Antibody Fv design against an Austropuccinia psidii gag domain protein

The target is the retrotransposon gag domain-containing protein of Austropuccinia psidii MF-1.

Target sequence: MKVLEFFDGTQPFKVRSFIQSCQLIFHNDPENFSQDGKKVLYATSFLIGRAAKWIEPYLPNLTNQDPNYLLNSWKLFESQLLTLFGDPSEVRKAESELDSLRMKEGGNVLLYIA

Starting Fv, with heavy chain (HC) and light chain (LC) each numbered sequentially: VH: QVQLTESGPGLVAPSQSLSITCTVSGFSLSDFRMHWVRQPPGKGLEWLVVIAVGGQAAYNSALKSRLSISKDNSKSQVFLKMNSLQTDDTAMYYCARMHYNNYWGQGTTLTVSS VL: DIELTQSPATLSVTPGDSVSLSCRASQSIDDLLHWYQQKSHESPRLLIKYADTLVSGIPSRFSGSGSGTDFTLSINSVETEDFGMYFCQQSDSLPFTFGGGTKLEIK

Folding the sequences together gives this model.
Amino acid sequence: MKVLEFFDGTQPFKVRSFIQSCQLIFHNDPENFSQDGKKVLYATSFLIGRAAKWIEPYLPNLTNQDPNYLLNSWKLFESQLLTLFGDPSEVRKAESELDSLRMKEGGNVLLYIA
Amino acid sequence: QVQLTESGPGLVAPSQSLSITCTVSGFSLSDFRMHWVRQPPGKGLEWLVVIAVGGQAAYNSALKSRLSISKDNSKSQVFLKMNSLQTDDTAMYYCARMHYNNYWGQGTTLTVSS
Amino acid sequence: DIELTQSPATLSVTPGDSVSLSCRASQSIDDLLHWYQQKSHESPRLLIKYADTLVSGIPSRFSGSGSGTDFTLSINSVETEDFGMYFCQQSDSLPFTFGGGTKLEIK
Repeated sequence: MKVLEFFDGTQPFKVRSFIQSCQLIFHNDPENFSQDGKKVLYATSFLIGRAAKWIEPYLPNLTNQDPNYLLNSWKLFESQLLTLFGDPSEVRKAESELDSLRMKEGGNVLLYIA
Repeated sequence: QVQLTESGPGLVAPSQSLSITCTVSGFSLSDFRMHWVRQPPGKGLEWLVVIAVGGQAAYNSALKSRLSISKDNSKSQVFLKMNSLQTDDTAMYYCARMHYNNYWGQGTTLTVSS
Repeated sequence: DIELTQSPATLSVTPGDSVSLSCRASQSIDDLLHWYQQKSHESPRLLIKYADTLVSGIPSRFSGSGSGTDFTLSINSVETEDFGMYFCQQSDSLPFTFGGGTKLEIK
């Protein structure tokens, strides 16, 4: 029984199901996943291959508390995952959601590269 | 500050089972996935298993029928079990936190001999 | 499973020599190849990650190159503490796999 598979970023059609499986897990265990940082670390523990390479520069700075830092925002993580590894139609949807987030937060959403 | 320490039975008879423990300090098992790797005497390294933050695992397919992994986050321990031991399971067994800040334990030797 | 073939099996050199160790993958793994050193009775130590990135604290005489299927670890002016085993490892897909190793020994 495997609820969530390890994700290497080579199969775009699996990106949304990976995200949805994570979200189901978070919904079913809200006490462990009250903070987005725990959600993102949970998901990153399943990343291998080029997906793992993508997230690696962010991991040394686990104490960063900036809400615009990738490891502190599930929405930013999910949107970047779709942008980098997803289906082209899902990329357009992720870009639209990111633009809406930036408008809502007054343009303070930044992508961090460490 | 990060430390990983393996402990196990040392000598086991063929057909018996192995149970080895990795105890970690300096980080939380709720934040990082863990790996087991073995090395037969005078030979190369063989990857065995990874356990994700939530406890889900992926096993080396050649050994999957005989391996199981679990962990106890509150004790900072990861457990590896291997059934139906044969003499060619004789090896040094390592636990590791790989490729984000690569850390290995010192290893524990298993000898399978009558 | 992705096979990694290391060559040569053994390199016998004098301190001060420069050497290159080869690792060939059975399929393209982009740059998802890492190099480890293992001295006698020690755990592996990561030297190079992602084909060419030197790990913090590793001497600059070590370098890596390659992508796809062919990778090289180079040691410029071997020192006495460099003797031991060298392994490549791929992280492109599970199961992670290691090469068979190259022994660097004193001539």

All structures and mutation effects described here come from computation, and none has been measured in an experiment.

The first candidate is HC A52V/A58G, both in CDR-H2. HC Ala52 rests against target Phe6, Ser45 and Phe46, and HC Ala58 also touches Phe6. The modelled interaction gets much stronger, and this becomes the current lead. HC Val52 keeps the same partners, HC Gly58 only grazes Phe6, and HC Gln56 gains a hydrogen bond to the target Leu4 backbone. Valine may fill the space beside the aromatic rings better than alanine, but the two mutations cannot be credited separately.

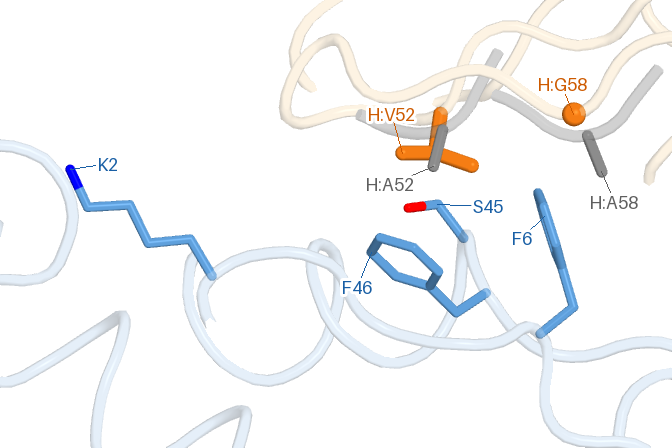
HC A52V/A58G near target Phe6, Ser45 and Phe46, with old side chains gray, new ones orange and target residues blue. These views use one predicted model apiece and draw its polar contacts as dashes; the discussion ignores those that don't recur across predictions.

Next comes HC V53Y/Y100Q. HC Val53 in CDR-H2 lies against target Tyr42 and Ser45 and hydrogen bonds to Ser45 through its backbone, while HC Tyr100 in CDR-H3 touches target Glu56 and Leu59. The predicted interaction is much weaker. HC Tyr53 adds contact with target Leu41 but loses the backbone bond, whereas HC Gln100 keeps its neighbors and gains a backbone bond to target Glu56. HC Ser30 and Asp31 release target Lys38, and HC Arg33 stops packing against Ser45, which suggests that the bulky ring at 53 displaces CDR-H1.

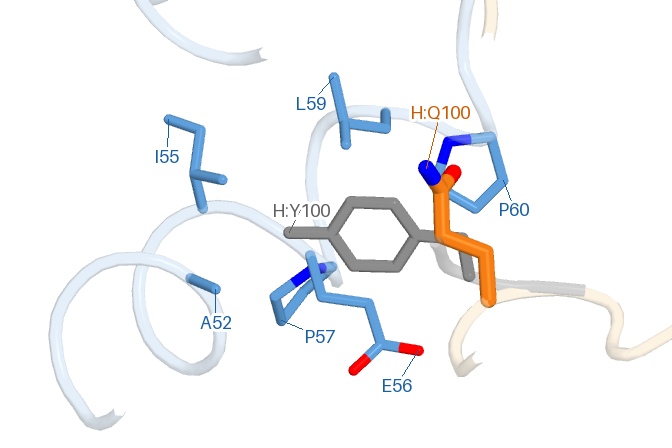
HC Y100Q beside target Glu56, Leu59 and Pro60.

HC R33Q/G54L/Q56V spans CDR-H1 and CDR-H2. HC Arg33 lies against target Ser45 and hydrogen bonds to the backbone of Ser45 and Leu47. HC Gly54 brushes target Tyr42, and HC Gln56 touches target Val3 and Phe46 and bonds to the Leu4 backbone. The modelled interaction weakens sharply, and no reliable binding arrangement emerges. Losing the arginine's bonds or crowding Tyr42 with leucine could be responsible, but there are no contacts to confirm either.

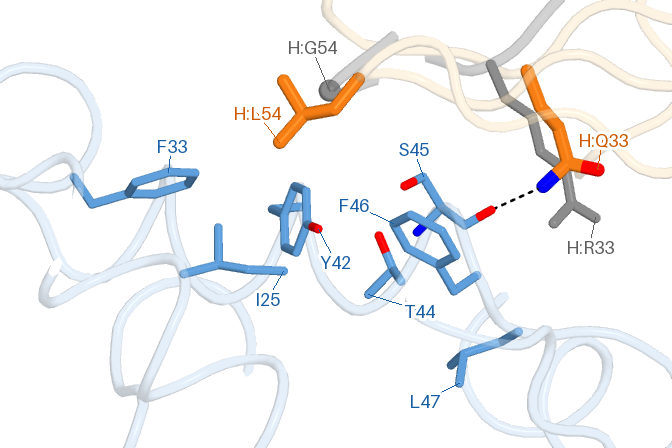
HC R33Q/G54L with target Tyr42, Ser45, Phe46 and Leu47.

HC S30N/R33F changes two CDR-H1 residues: Ser30, which hydrogen bonds to target Lys38, and Arg33, with its bonds to the target backbone at Ser45 and Leu47. The computed interaction is far weaker, and the Fv again cannot be placed with confidence. Phenylalanine has no side-chain hydrogen bond donor, so losing the arginine is a plausible cause, although the mutation at 30 may contribute.

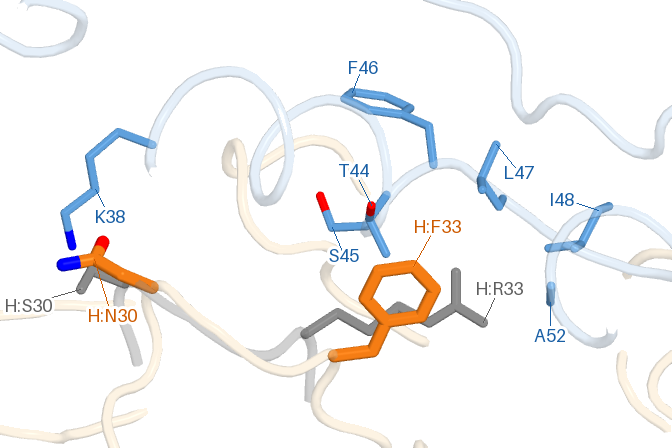
HC S30N/R33F laid onto the earlier design's pose, near target Lys38, Ser45 and Leu47.

In HC Q56E/H99F, the outgoing glutamine contacts target Val3, Leu4 and Phe46, and the CDR-H3 histidine touches target Leu59. The modelled interaction gets stronger, and both mutations join the current lead. HC Glu56 stays on Phe46 and trades its other contacts for packing and a hydrogen bond with target Tyr42. HC Phe99 reaches target Thr44, Ala52 and Ile55 as well as Leu59. That largely nonpolar patch should suit a phenyl ring, though either mutation could supply the gain.

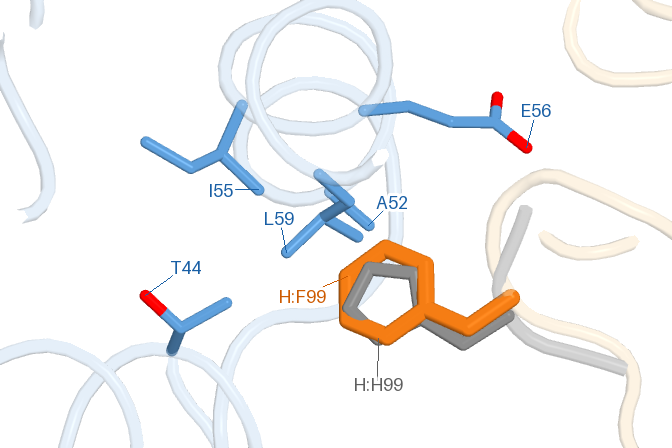
HC H99F among target Thr44, Ala52, Ile55, Glu56 and Leu59.

HC F32W/LC L32R alters the first CDR of each chain. HC Phe32 touches target Leu62, and LC Leu32 lies along target Gly49, Arg50 and Lys53. The result is a much weaker modelled interaction. HC Trp32 adds target Leu59, but HC Phe99 loses target Thr44, Ala52 and Ile55, and LC Arg32 loses Lys53. The larger indole may dislodge Phe99, and the arginine may be repelled by the target's basic side chains.

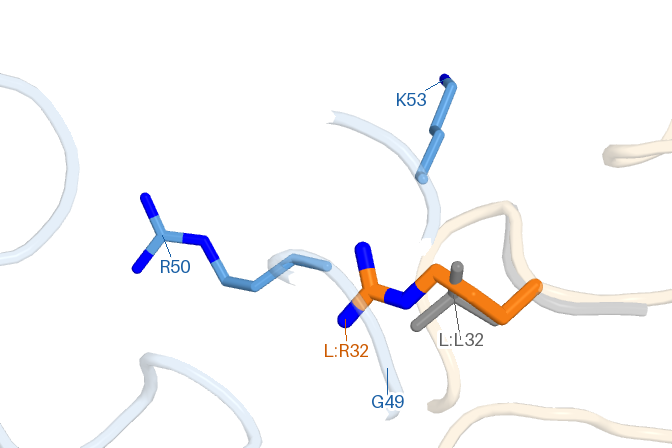
LC L32R beside target Gly49, Arg50 and Lys53.

The next candidate combines HC V52L/Y100A with LC L32A. HC Val52 sits against target Phe6, Ser45 and Phe46. HC Tyr100 now touches target Glu56 and Pro60, with a backbone bond to the glutamate, and LC Leu32 covers target Gly49, Arg50 and Lys53. The predicted interaction weakens. HC Leu52 keeps the valine's partners, but HC Val50 loses Phe6, HC Ala100 touches only target Leu59, and LC Ala32 makes no lasting contact. Crowding at 52 and lost packing at the alanines are both plausible causes.

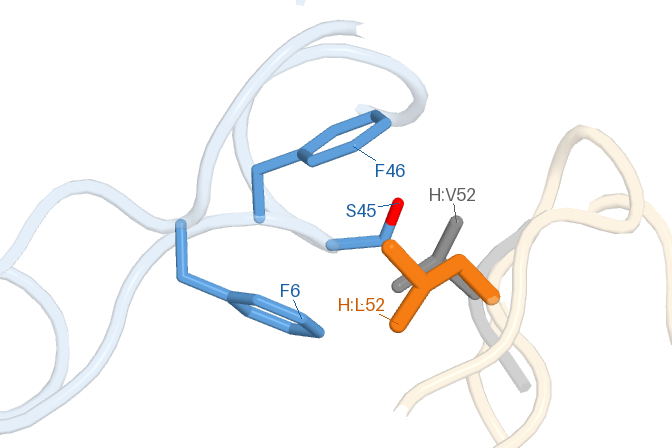
HC V52L against target Phe6, Ser45 and Phe46.

HC E56D/F99Q shortens the glutamate that contacts target Tyr42 and Phe46 and replaces the ring lying on target Thr44, Ala52, Ile55 and Leu59. The modelled interaction is about the same, so the current lead stays. HC Asp56 retains only Phe46 and HC Gln99 only Leu59. The contacts do not explain why these losses cost so little, and neither the Tyr42 bond nor the ring appears indispensable.

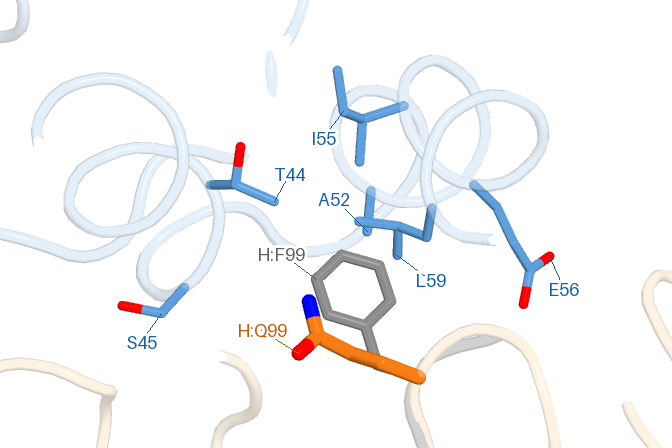
HC F99Q near target Thr44, Ala52, Ile55 and Leu59.

HC Y100G/LC L32A removes the tyrosine side chain from target Glu56 and Pro60 and trims the leucine beside target Gly49, Arg50 and Lys53. Predicted strength is essentially unchanged, and neither mutation is adopted. HC Gly100 keeps the backbone bond to target Glu56, while LC Ala32 has no stable partner. HC Phe32 gains target Leu59, and LC Asp30 forms a salt bridge with target Arg50. These new contacts may offset the lost packing.

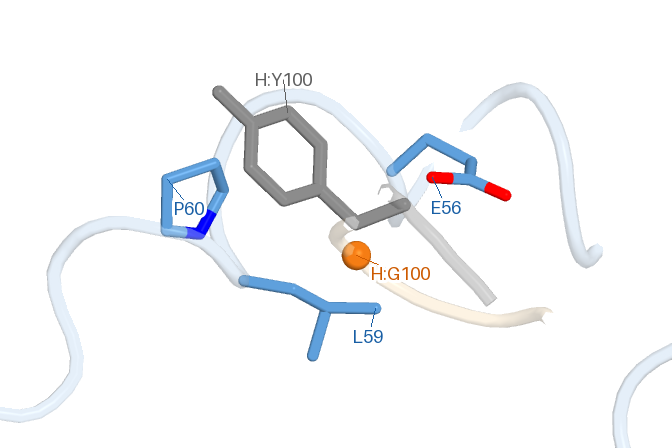
HC Y100G beside target Glu56, Leu59 and Pro60.

HC R33N/E56Q puts amides in place of the arginine bonded to the target backbone at Ser45 and Leu47 and the glutamate bonded to target Tyr42. The modelled interaction becomes much weaker. HC Asn33 holds Ser45 but misses Leu47, and HC Gln56 returns to target Val3, Leu4 and Phe46. HC Val53 also loses its bond to Ser45, and HC Phe99 leaves target Thr44. Since glutamine at 56 served in an earlier lead, the likelier cause is that asparagine is too short to stand in for arginine.

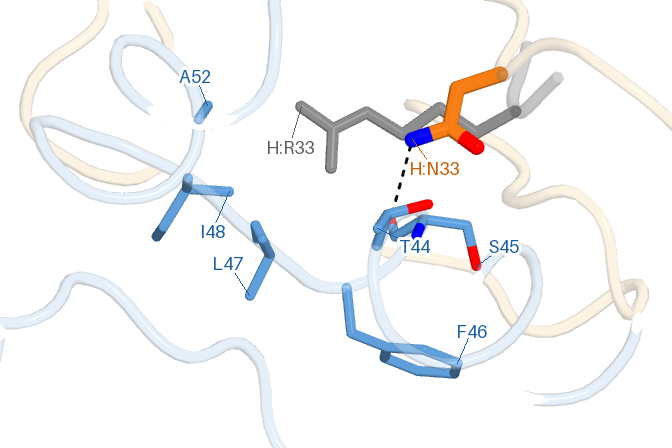
HC R33N near target Thr44, Ser45, Phe46 and Leu47.

HC Y100H/LC Y50S changes two tyrosines that touch target Glu56. HC Tyr100 bonds to it through its backbone and also meets target Pro60, while LC Tyr50 in CDR-L2 hydrogen bonds to it and lies against target Lys53. The computed interaction is far weaker. HC His100 touches only target Leu59, LC Ser50 hardly reaches Lys53, and HC Phe99 loses target Thr44, Ala52 and Ile55. Because Tyr100 has already been removed without net cost, losing LC Tyr50 is the likelier problem, though histidine may itself shift CDR-H3.

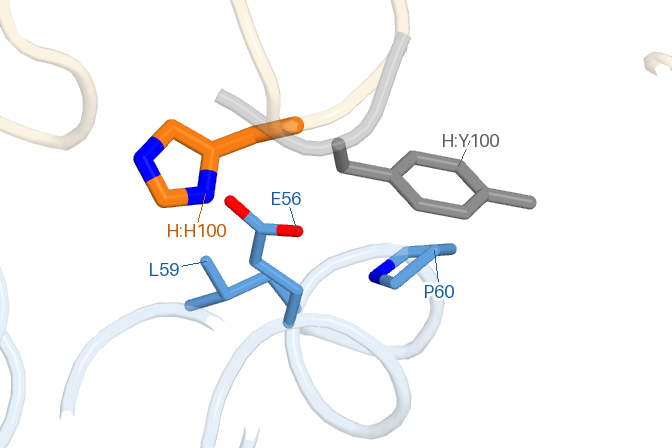
HC Y100H with target Glu56, Leu59 and Pro60.

HC E56Q/G58R/F99H restores two starting residues and adds an arginine. In the current lead, HC Glu56 contacts target Tyr42 and Phe46, HC Gly58 skims target Phe6, and HC Phe99 covers the patch around target Ile55. The modelled interaction holds about level, and the current lead is retained. HC Gln56 touches target Val3, Leu4 and Phe46, and HC Arg58 rests on Phe6. HC His99 meets target Ala52 and Glu56 and bonds to the alanine's backbone. The arginine's packing may make up for the two reversions.

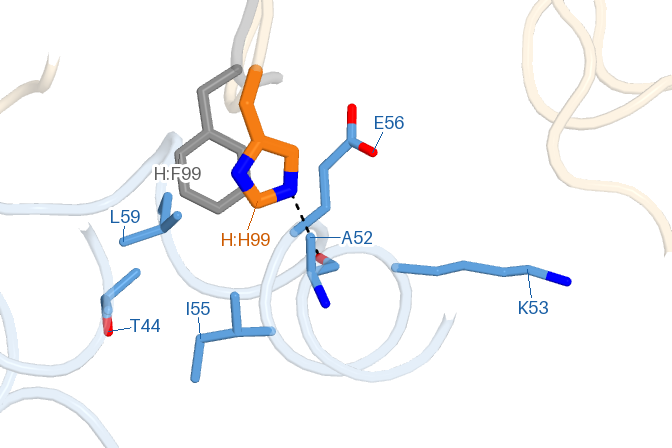
HC F99H near target Thr44, Ala52, Ile55 and Glu56.

Another candidate joins HC S30T/Y100G with LC S91P in CDR-L3. HC Ser30 by now only grazes target Lys38, HC Tyr100 contacts target Glu56 and Pro60, and LC Ser91 shares a backbone hydrogen bond with target Gly49. The modelled interaction gets stronger, making this the current lead. HC Thr30 hydrogen bonds to Lys38, LC Pro91 keeps the Gly49 bond, and LC Asp92 adds another. HC Gly100 makes little contact, HC Phe32 gains target Leu59, and HC Glu56 stops packing against target Tyr42 while still bonding to it. Proline may steady CDR-L3 and glycine may let the heavy chain settle closer, but no mutation is isolated.

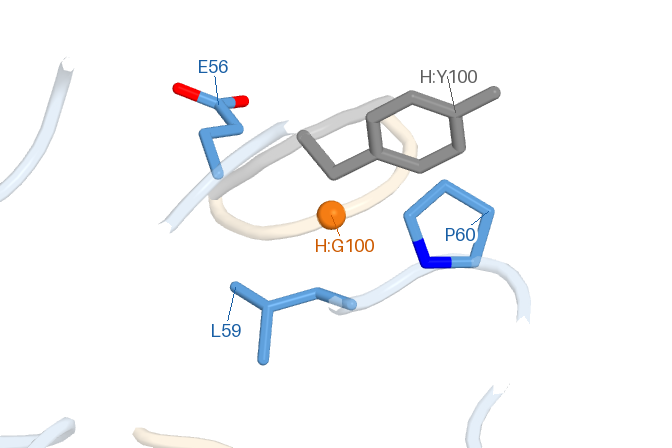
HC Y100G near target Glu56, Leu59 and Pro60.

HC F99N/G100K changes adjacent CDR-H3 residues. The phenylalanine touches target Thr44, Ala52, Ile55, Glu56 and Leu59, and the glycine brushes target Glu56, Leu59 and Pro60. The predicted interaction gets weaker. HC Asn99 keeps only Leu59, and HC Phe32 loses target Leu59 and Leu62. HC Lys100 forms hydrogen bonds with target Glu56 and Leu59, and LC Lys49 gains a salt bridge to that glutamate. The added polar contacts apparently do not repay the combined loss of packing at HC 99 and 32.

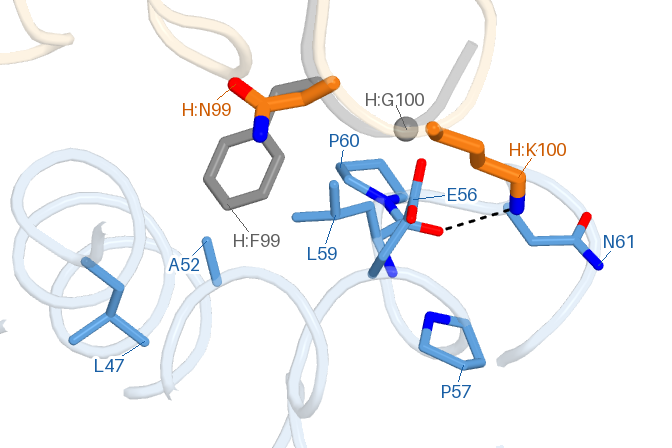
HC F99N/G100K with target Ala52, Glu56, Leu59 and Pro60.

HC F99R/LC L32A replaces the same ring on the patch around target Ile55, along with the leucine against target Gly49, Arg50 and Lys53. The modelled interaction weakens greatly. HC Arg99 bonds to the target backbone at Thr44 and Leu47, touches Leu59 and, like LC Lys49, forms a salt bridge with target Glu56. However, LC Ala32 has no steady partner, LC Tyr50 and Pro91 lose their bonds to target Glu56 and Gly49, and HC Phe32 leaves Leu59. The arginine may compete for the glutamate while the alanine loosens the light chain's seating.

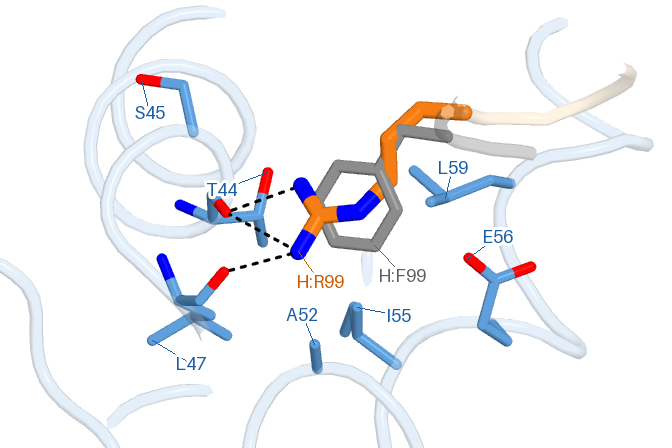
HC F99R among target Thr44, Leu47, Glu56 and Leu59.

The best design overall carries HC S30T/A52V/Q56E/A58G/H99F/Y100G and LC S91P. Its interface is predicted with confidence, and its modelled interaction is much stronger than that of the starting Fv.

Final sequence: VH: QVQLTESGPGLVAPSQSLSITCTVSGFSLTDFRMHWVRQPPGKGLEWLVVIVVGGEAGYNSALKSRLSISKDNSKSQVFLKMNSLQTDDTAMYYCARMFGNNYWGQGTTLTVSS VL: DIELTQSPATLSVTPGDSVSLSCRASQSIDDLLHWYQQKSHESPRLLIKYADTLVSGIPSRFSGSGSGTDFTLSINSVETEDFGMYFCQQPDSLPFTFGGGTKLEIK

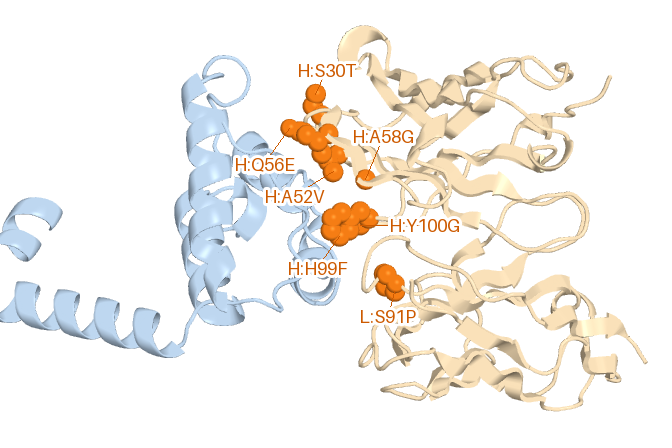
The final complex, with the target pale blue, the Fv pale orange and side chains that differ from the start as orange spheres.

The predictions favor a long hydrogen bond donor, arginine, at HC 33 to reach the target backbone at Ser45 and Leu47. Every candidate replacing it fares much worse, though each carries other mutations too. They also favor compact nonpolar residues at HC 50, 52 and 53 against target Phe6, Tyr42, Ser45 and Phe46, and phenylalanine at HC 32 against target Leu59 and Leu62. Phenylalanine at HC 99 suits the patch around target Ile55, although glutamine and histidine are tolerated in some combinations. HC 56 and 58 allow some variety, and HC 100 needs no side chain.

On the light chain, the favored design keeps Tyr50 against target Lys53 and Glu56, Leu32 along target Gly49 and Arg50, backbone bonds from LC 91 and 92 to Gly49, and nonpolar LC Leu94 and Phe96 on target Ile48. Aspartates at HC 31, LC 30 and LC 31 pair with target Lys38, Arg50 and Lys53, respectively, though they are never varied. With the caution that all mutations come in groups, the predictions argue against larger residues at HC 32, 52 and 53, arginine at LC 32 or HC 99, a small residue at LC 50, and new polar contacts that come at the expense of neighboring packing.